# Sequential substitutions in a nanobody against a helix-turn-helix domain-containing protein

The target was a helix-turn-helix domain-containing protein from Actinomycetota. Residue numbers run sequentially along each chain as shown.

Target sequence: MDEKVAKTPRPHMLDVDEVAELLRIKKGSAYEVIRKINAEQEARGRVVIRGRVRSDVFDALYFPEVD

Starting nanobody, the first parent: QVQLVESGGGSVQAGGSLRLSCAASGYTLEIYTVGWFRQAPGKEREGVAALRPIRGKTYYADSVKGRFTVSLDNAKNTVYLQMNSLKPEDTALYYCAALFFGTLSPLDPESYEYWGQGTQVTVSA

Co-folded model of the target and the binder:
């Protein structure tokens, strides 16, 4: 658990359709994005959910101004 | 296995144009940052241009701004470097490289994971 603080909710998770829409890419490419991000997260010892990606991790990669 | 193959190099007179291609197999370039680098004899490899197709960001070395343009053809999974107004100092071996995760230094060759074999560009005075 790398989050704490009483009012901190779990990060929003993005699915493949949301990733494809946000990045304006094909659904097949969005699956690849999620898989590559999650492989890196697992390599860092973090828990991932297949087919989904944490929005904070995703935003840091593609939308740093919103984080 | 990720493979990058450059093509389009050759010899041209100063003031001329060339278009380099970087074709990829094993991954879709749309989700990568693709960089162009060059190395002249006796010099270190330097960043020339880079493209991150997601969010449409491009980056250029000061020495090539206004003369070089990087672009992606998604259907061909190929990144191009259009080189106009070529100068003798543009003579070098040109490489494409790819990186999945972002970098604050898109023109730094140490940021990149995958590399092509290079294509020679020679510009005669």

Every structure and every effect on binding described here was computed, not measured.

## Trial 1: T28E/F101W

Two binder residues were changed. T28, in CDR1, had only grazed the target's S29, while F101, in CDR3, had packed against the target's I37, E40 and L61. The predicted effect of T28E/F101W on binding, judged against the parent, was an improvement, and the double variant became the new parent. E28 now formed a salt bridge with the target's K26, and W101 kept all three of F101's contacts. The opposite charges of E28 and K26 probably helped, though the pair was not separated.

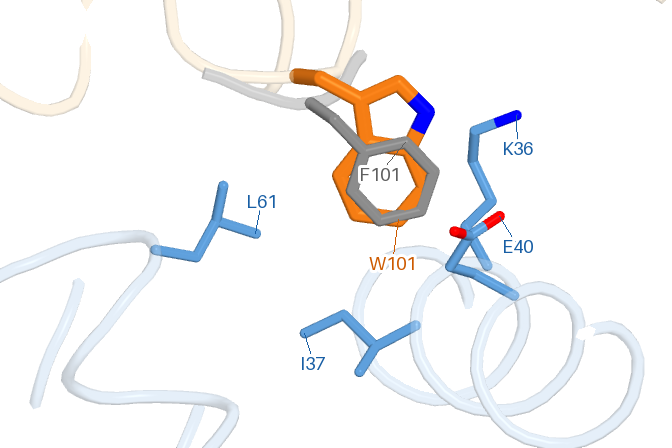
Close-up of F101W, with the old side chain in gray, the new one in orange and the target's K36, I37, E40 and L61 in blue. These views use one predicted model apiece and draw its polar contacts as dashes; the text goes by what most predictions agree on, which may be fewer bonds.

## Trial 2: I54F/G102S

I54, in CDR2, packed against the target's L23 and Y62; G102, in CDR3, made slight contact with the target's L61. Set against the parent, I54F/G102S was predicted to be worse, and it was not carried forward. This was not obvious from the contacts. F54 still packed on L23 and Y62 and added I25, S102 hydrogen-bonded to the backbone of L61, and the binder's E113 gained a salt bridge with the target's K36. The one recorded loss was the packing of the binder's I31 on S29, which hardly accounts for the result.

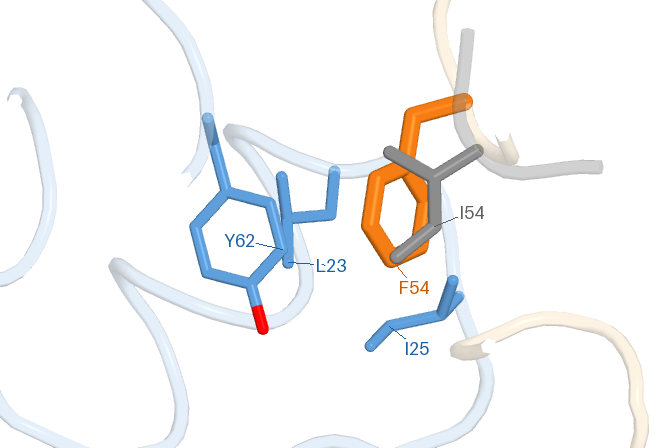
Close-up of I54F with the target's L23, I25 and Y62.

## Trial 3: R55L/G102S

R55, in CDR2, hydrogen-bonded to the backbone of the target's Y62, and G102 again lay lightly against L61. Modelled in complex with the target, the R55L/G102S variant was seemingly no different as a binder, so the parent stayed as it was. L55 lost the hydrogen bond and kept only a slight contact with Y62, while S102 touched L61 no more than G102 had. Leucine's side chain cannot hydrogen-bond, so a cost at position 55 may have been offset at position 102, but this pair alone could not show it.

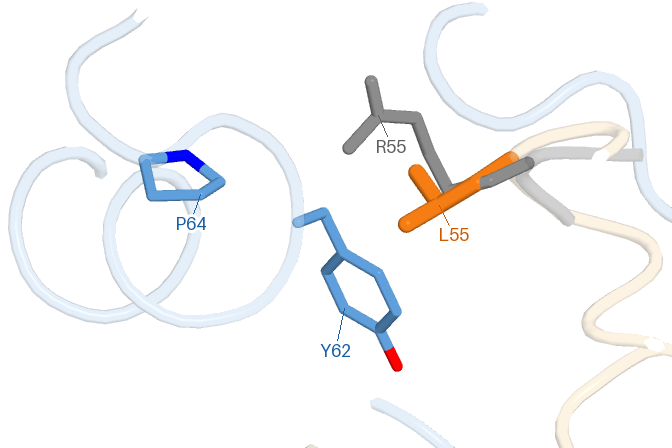
Close-up of R55L with the target's Y62 and P64.

## Trial 4: Y32D/F100M

Y32, in CDR1, lightly touched the target's K36. F100, in CDR3, packed against the target's V33, K36 and I37. For the binder carrying Y32D/F100M, the predicted association with the target was strongly disfavored relative to the parent, which was retained. The model gave no reliable placement for the variant, so its contacts cannot be read. Both substitutions removed an aromatic ring, a plausible cause, but their shares are unknown.

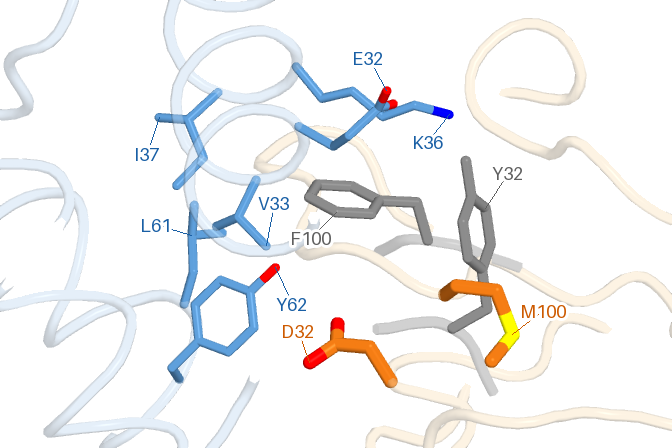
Close-up of F100M and Y32D with the target's E32, V33, K36, I37, L61 and Y62.

## Trial 5: I31R/I54N

Both original residues were hydrophobic: I31, in CDR1, packed against the target's S29, E32 and V33, and I54 against L23 and Y62. The predicted effect of I31R/I54N on binding, judged against the parent, was a large reduction, and the parent was kept. No dependable pose emerged. A charged and a polar side chain probably suited these partly hydrophobic surroundings less well than two isoleucines, although the substitutions were not tested apart.

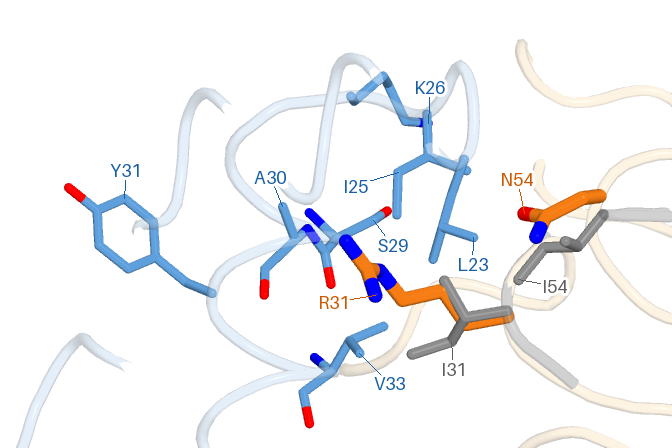
Close-up of I31R and I54N, the variant laid onto the earlier design's pose, with the target's L23, I25, K26, S29, A30, Y31 and V33.

## Trial 6: Y32H/F100W

The same two positions as in trial 4 were changed, this time to other ring-bearing residues. Y32 made its light contact with K36, and F100 packed against V33, K36 and I37. Set against the parent, Y32H/F100W was predicted to be far worse and was dropped. The variant's position on the target was again uncertain. Tryptophan is larger than phenylalanine and histidine more polar than tyrosine; either difference may have mattered, and the trial does not say which.

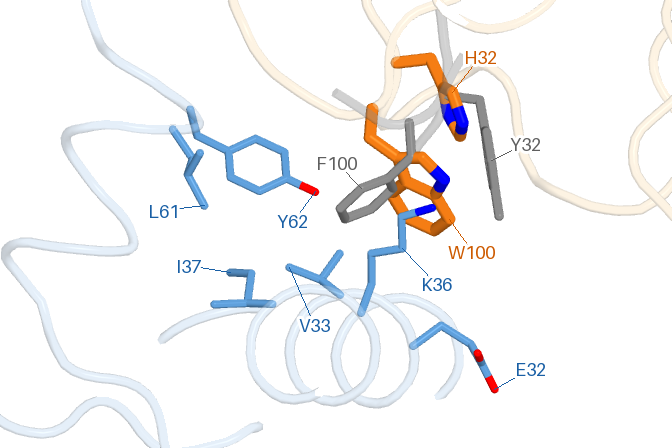
Close-up of F100W and Y32H with the target's E32, V33, K36, I37, L61 and Y62.

## Trial 7: I54F

This substitution, seen earlier beside G102S, was now made alone. I54 packed against the target's L23 and Y62. Modelled in complex with the target, the I54F variant was seemingly a much weaker binder, and I54 remained in the parent. The complex could not be placed with confidence. Since phenylalanine is also hydrophobic, the likelier difficulty was its bulkier, aromatic shape.

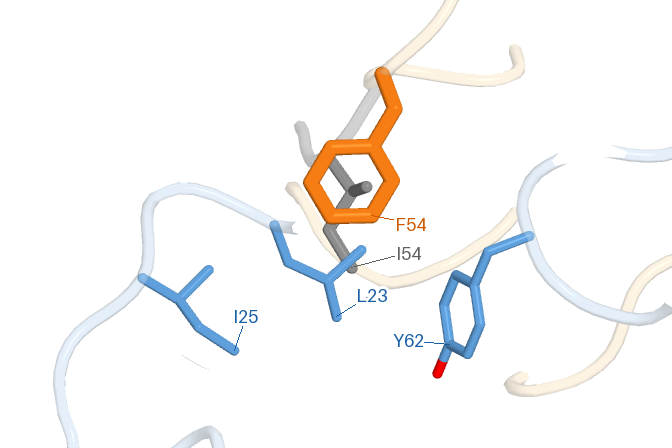
Close-up of I54F with the target's L23, I25 and Y62.

## Trial 8: R55L

R55L was likewise tested without its former partner. R55 hydrogen-bonded to the backbone of the target's Y62. For the binder carrying R55L, the predicted association with the target was disfavored relative to the parent, so R55 stayed. L55 made only slight contact with Y62. The lost hydrogen bond is the likely reason, as leucine has no polar group to replace it.

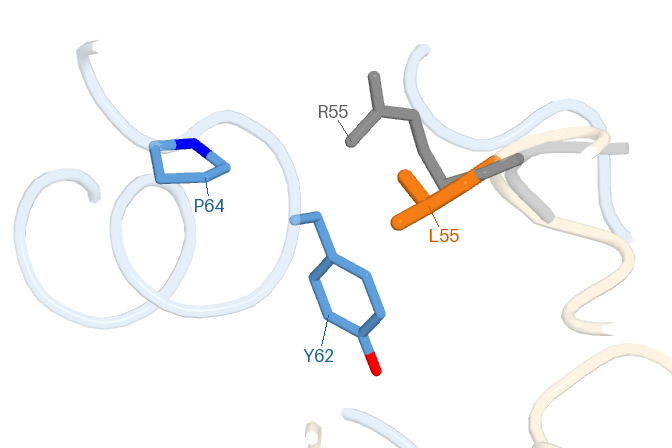
Close-up of R55L with the target's Y62 and P64.

## Trial 9: Y27P/Y32H

Y27, in CDR1, packed against the target's E32 and hydrogen-bonded to its R35, while Y32 lightly touched K36. The predicted effect of Y27P/Y32H on binding, judged against the parent, was a large reduction, and neither substitution was kept. The variant had no trustworthy pose. Proline has neither tyrosine's ring nor its hydroxyl group, which may have cost the contacts at position 27, but Y32H may have contributed too.

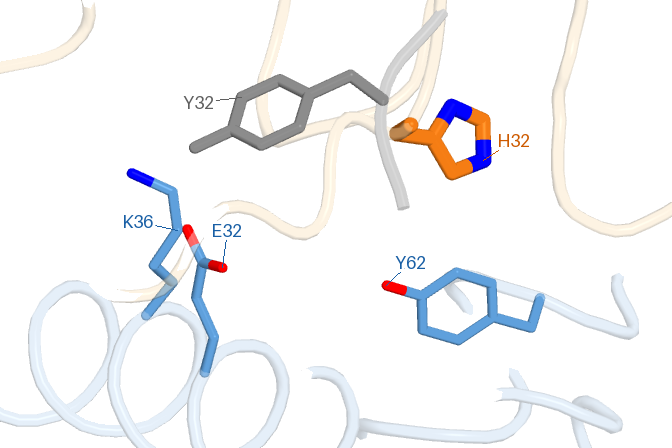
Close-up of Y32H, the variant laid onto the earlier design's pose, with the target's E32, K36 and Y62.

## Trial 10: E30F/Y32L

E30, in CDR1, packed against the target's I25 and S29 and hydrogen-bonded to S29 and to the backbone of K26. Y32 made its slight contact with K36. Set against the parent, E30F/Y32L was predicted to be far worse, and the parent was unchanged. The modelled placement was too uncertain to yield contacts. Phenylalanine's side chain cannot form the hydrogen bonds that E30 made, a probable part of the loss, though Y32L was present as well.

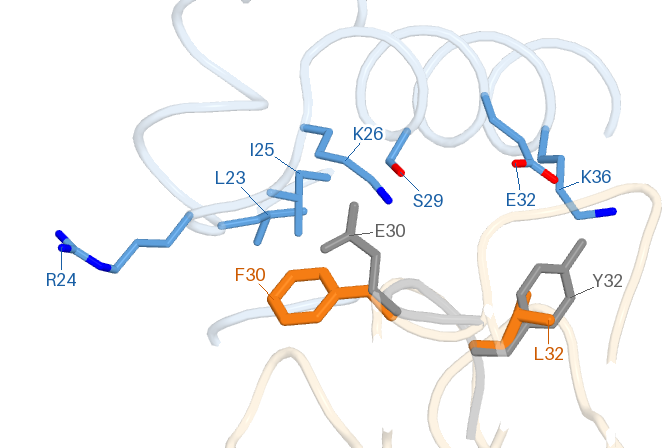
Close-up of E30F and Y32L, the variant laid onto the earlier design's pose, with the target's L23, R24, I25, K26, S29, E32 and K36.

## Trial 11: E28Q/F100D

E28, introduced in trial 1, packed against the target's K26 and formed a salt bridge with it; F100 packed against V33, K36 and I37. Modelled in complex with the target, the E28Q/F100D variant was seemingly a much weaker binder, and it was set aside. No pose was reliable. Q28 lacked the charge needed for the salt bridge, and D100 put a small, charged group where a hydrophobic ring had been. Either change could have hurt.

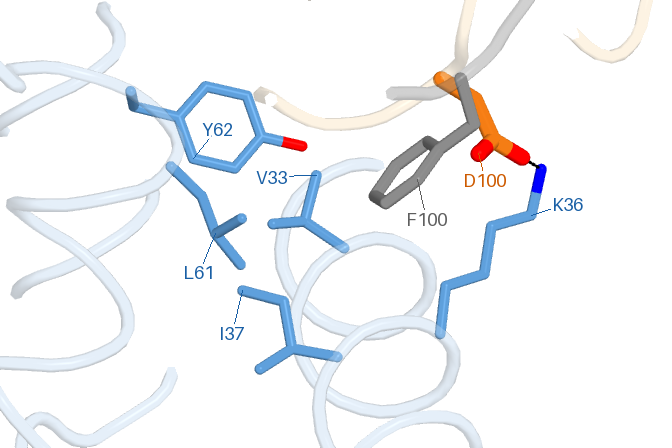
Close-up of F100D with the target's V33, K36, I37, L61 and Y62.

## Trial 12: G102S

G102S, previously paired with I54F and with R55L, was tested alone. G102 only skimmed the target's L61. For the binder carrying G102S, the predicted association with the target was favored over the parent, and S102 was carried forward. Its recorded contact with L61 was as slight as before, so the contacts do not explain the gain.

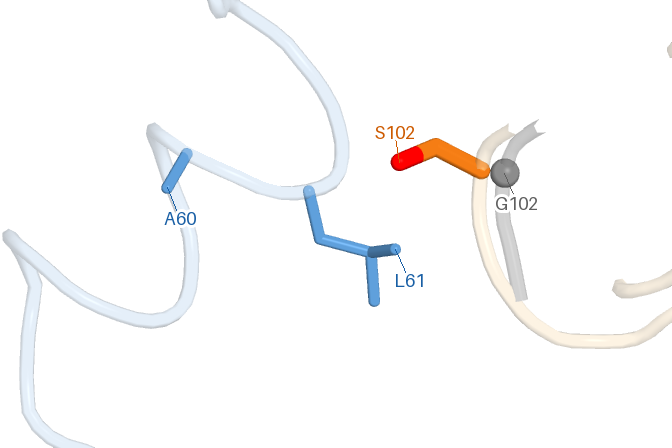
Close-up of G102S with the target's A60 and L61.

## Trial 13: F100H

F100 was now changed alone. It packed against the target's V33, K36, I37 and L61. The predicted effect of F100H on binding, judged against the parent, was a large reduction, and F100 was retained. H100 kept only K36. New contacts arose elsewhere, among them a salt bridge between the binder's R55 and the target's E65, without making up the difference. Histidine's more polar ring was probably a poorer match for the hydrophobic residues there.

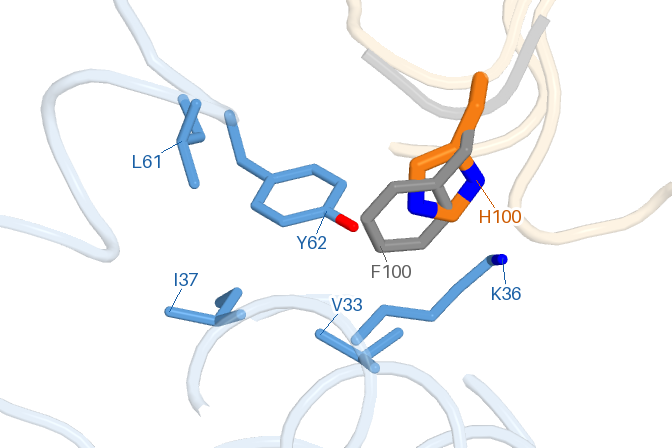
Close-up of F100H with the target's V33, K36, I37, L61 and Y62.

## Trial 14: R55V/K57Y

R55 hydrogen-bonded to the backbone of the target's Y62 and packed against F63; K57, also in CDR2, formed a salt bridge with the target's D67. Set against the parent, R55V/K57Y was predicted to be far worse, and it was rejected. V55 only brushed Y62, Y57 had no lasting contact, and the binder's E30 lost a salt bridge with K26. Both substitutions replaced a positive charge with a neutral side chain, which probably explains the lost polar contacts without dividing the blame.

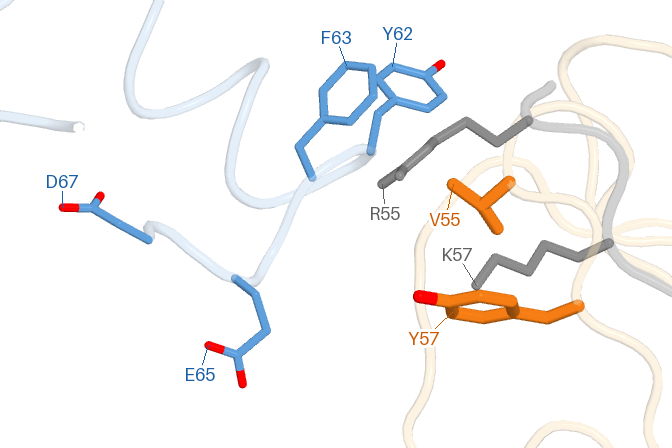
Close-up of R55V and K57Y with the target's Y62, F63, E65 and D67.

## Trial 15: R55K/S102T

R55 made the same contacts with Y62 and F63 as in trial 14, and S102 touched L61 lightly. Modelled in complex with the target, the R55K/S102T variant was seemingly a stronger binder, and it became the parent. K55 kept both of R55's contacts. T102 hydrogen-bonded to the backbone of L61 and packed against Y62, and the binder's E113 gained a salt bridge with K36. Threonine's extra methyl group may have aided the packing, but the two substitutions were not separated.

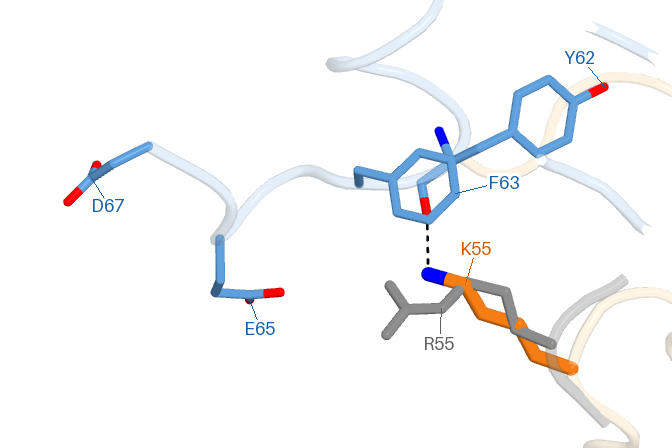
Close-up of R55K with the target's Y62, F63, E65 and D67.

## Trial 16: R52V

R52, in CDR2, made only a slight contact with the target's Y62. For the binder carrying R52V, the predicted association with the target was strongly disfavored relative to the parent, and R52 was kept. V52 had no steady contact, and K55 lost its hydrogen bond to the backbone of Y62. The direct contact was too small to account for so large an effect; the loss at K55 may be part of it.

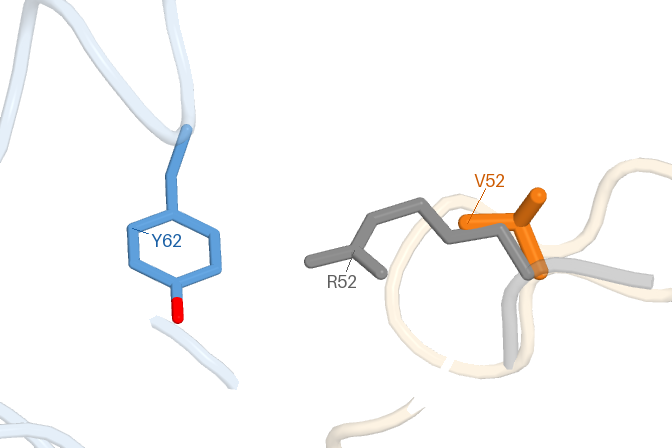
Close-up of R52V with the target's Y62.

## Trial 17: Y27Q/T103I

Y27 packed against the target's E32, and T103, in CDR3, lightly touched A60 and L61. The predicted effect of Y27Q/T103I on binding, judged against the parent, was a reduction, and the parent stood. Q27 still packed on E32 and hydrogen-bonded to it, but I103 had no steady contact. Elsewhere, Y32 and E113 lost their contacts with K36, and T102 its packing on Y62. These losses probably outweighed the new hydrogen bond, though neither substitution can be singled out.

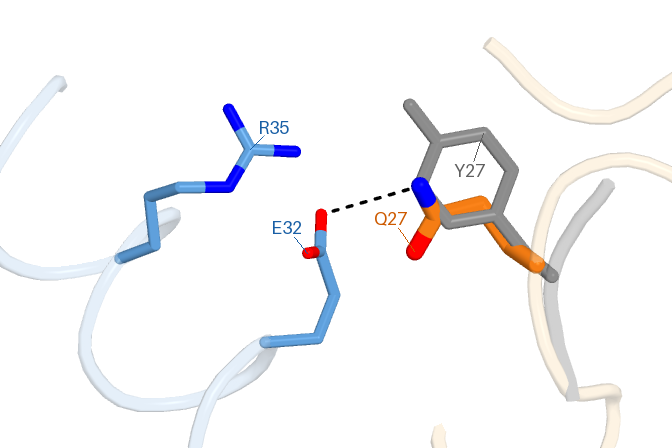
Close-up of Y27Q with the target's E32 and R35.

## The final design

The best design was the trial 15 variant, which differed from the starting nanobody by T28E, R55K, F101W and G102T. It was predicted to bind far better than the start, with a confidently modelled interface. Whether it binds in reality is unknown.

Final sequence: QVQLVESGGGSVQAGGSLRLSCAASGYELEIYTVGWFRQAPGKEREGVAALRPIKGKTYYADSVKGRFTVSLDNAKNTVYLQMNSLKPEDTALYYCAALFWTTLSPLDPESYEYWGQGTQVTVSA

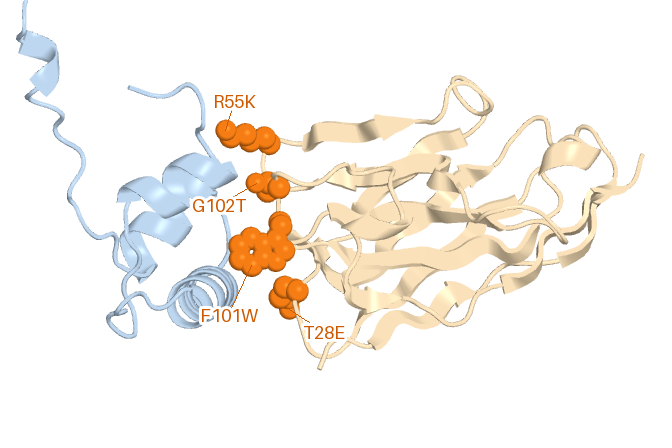
The whole final complex, with the target in pale blue, the binder in pale orange and the side chains that differ from the start as orange spheres.

## What this target wants from a binder

The predictions favor a hydrophobic, aromatic residue at 100, facing the target's V33, K36 and I37. Phenylalanine was the best found: histidine alone was far worse, and methionine, tryptophan and aspartate failed in pairs. Position 101 accepted tryptophan beside I37, E40 and L61. At 54, isoleucine suited L23 and Y62, and phenylalanine alone was much worse.

Around the target's K26, the predictions favor acidic side chains at 28 and 30, although the evidence comes only from paired substitutions. Position 55 wants a long, positively charged side chain that can hydrogen-bond to the backbone of Y62: arginine and lysine both served, whereas leucine alone was worse. R52 is also best kept, for reasons the contacts leave unclear. At 102, serine improved on glycine, and threonine came with a further gain alongside R55K.

I31, Y27 and Y32 are safest left alone, since every pair that changed one of them was predicted to be worse, but none was tested singly. Above all, the predictions advise against polar replacements at 100 and against giving up the hydrogen-bonding side chain at 55.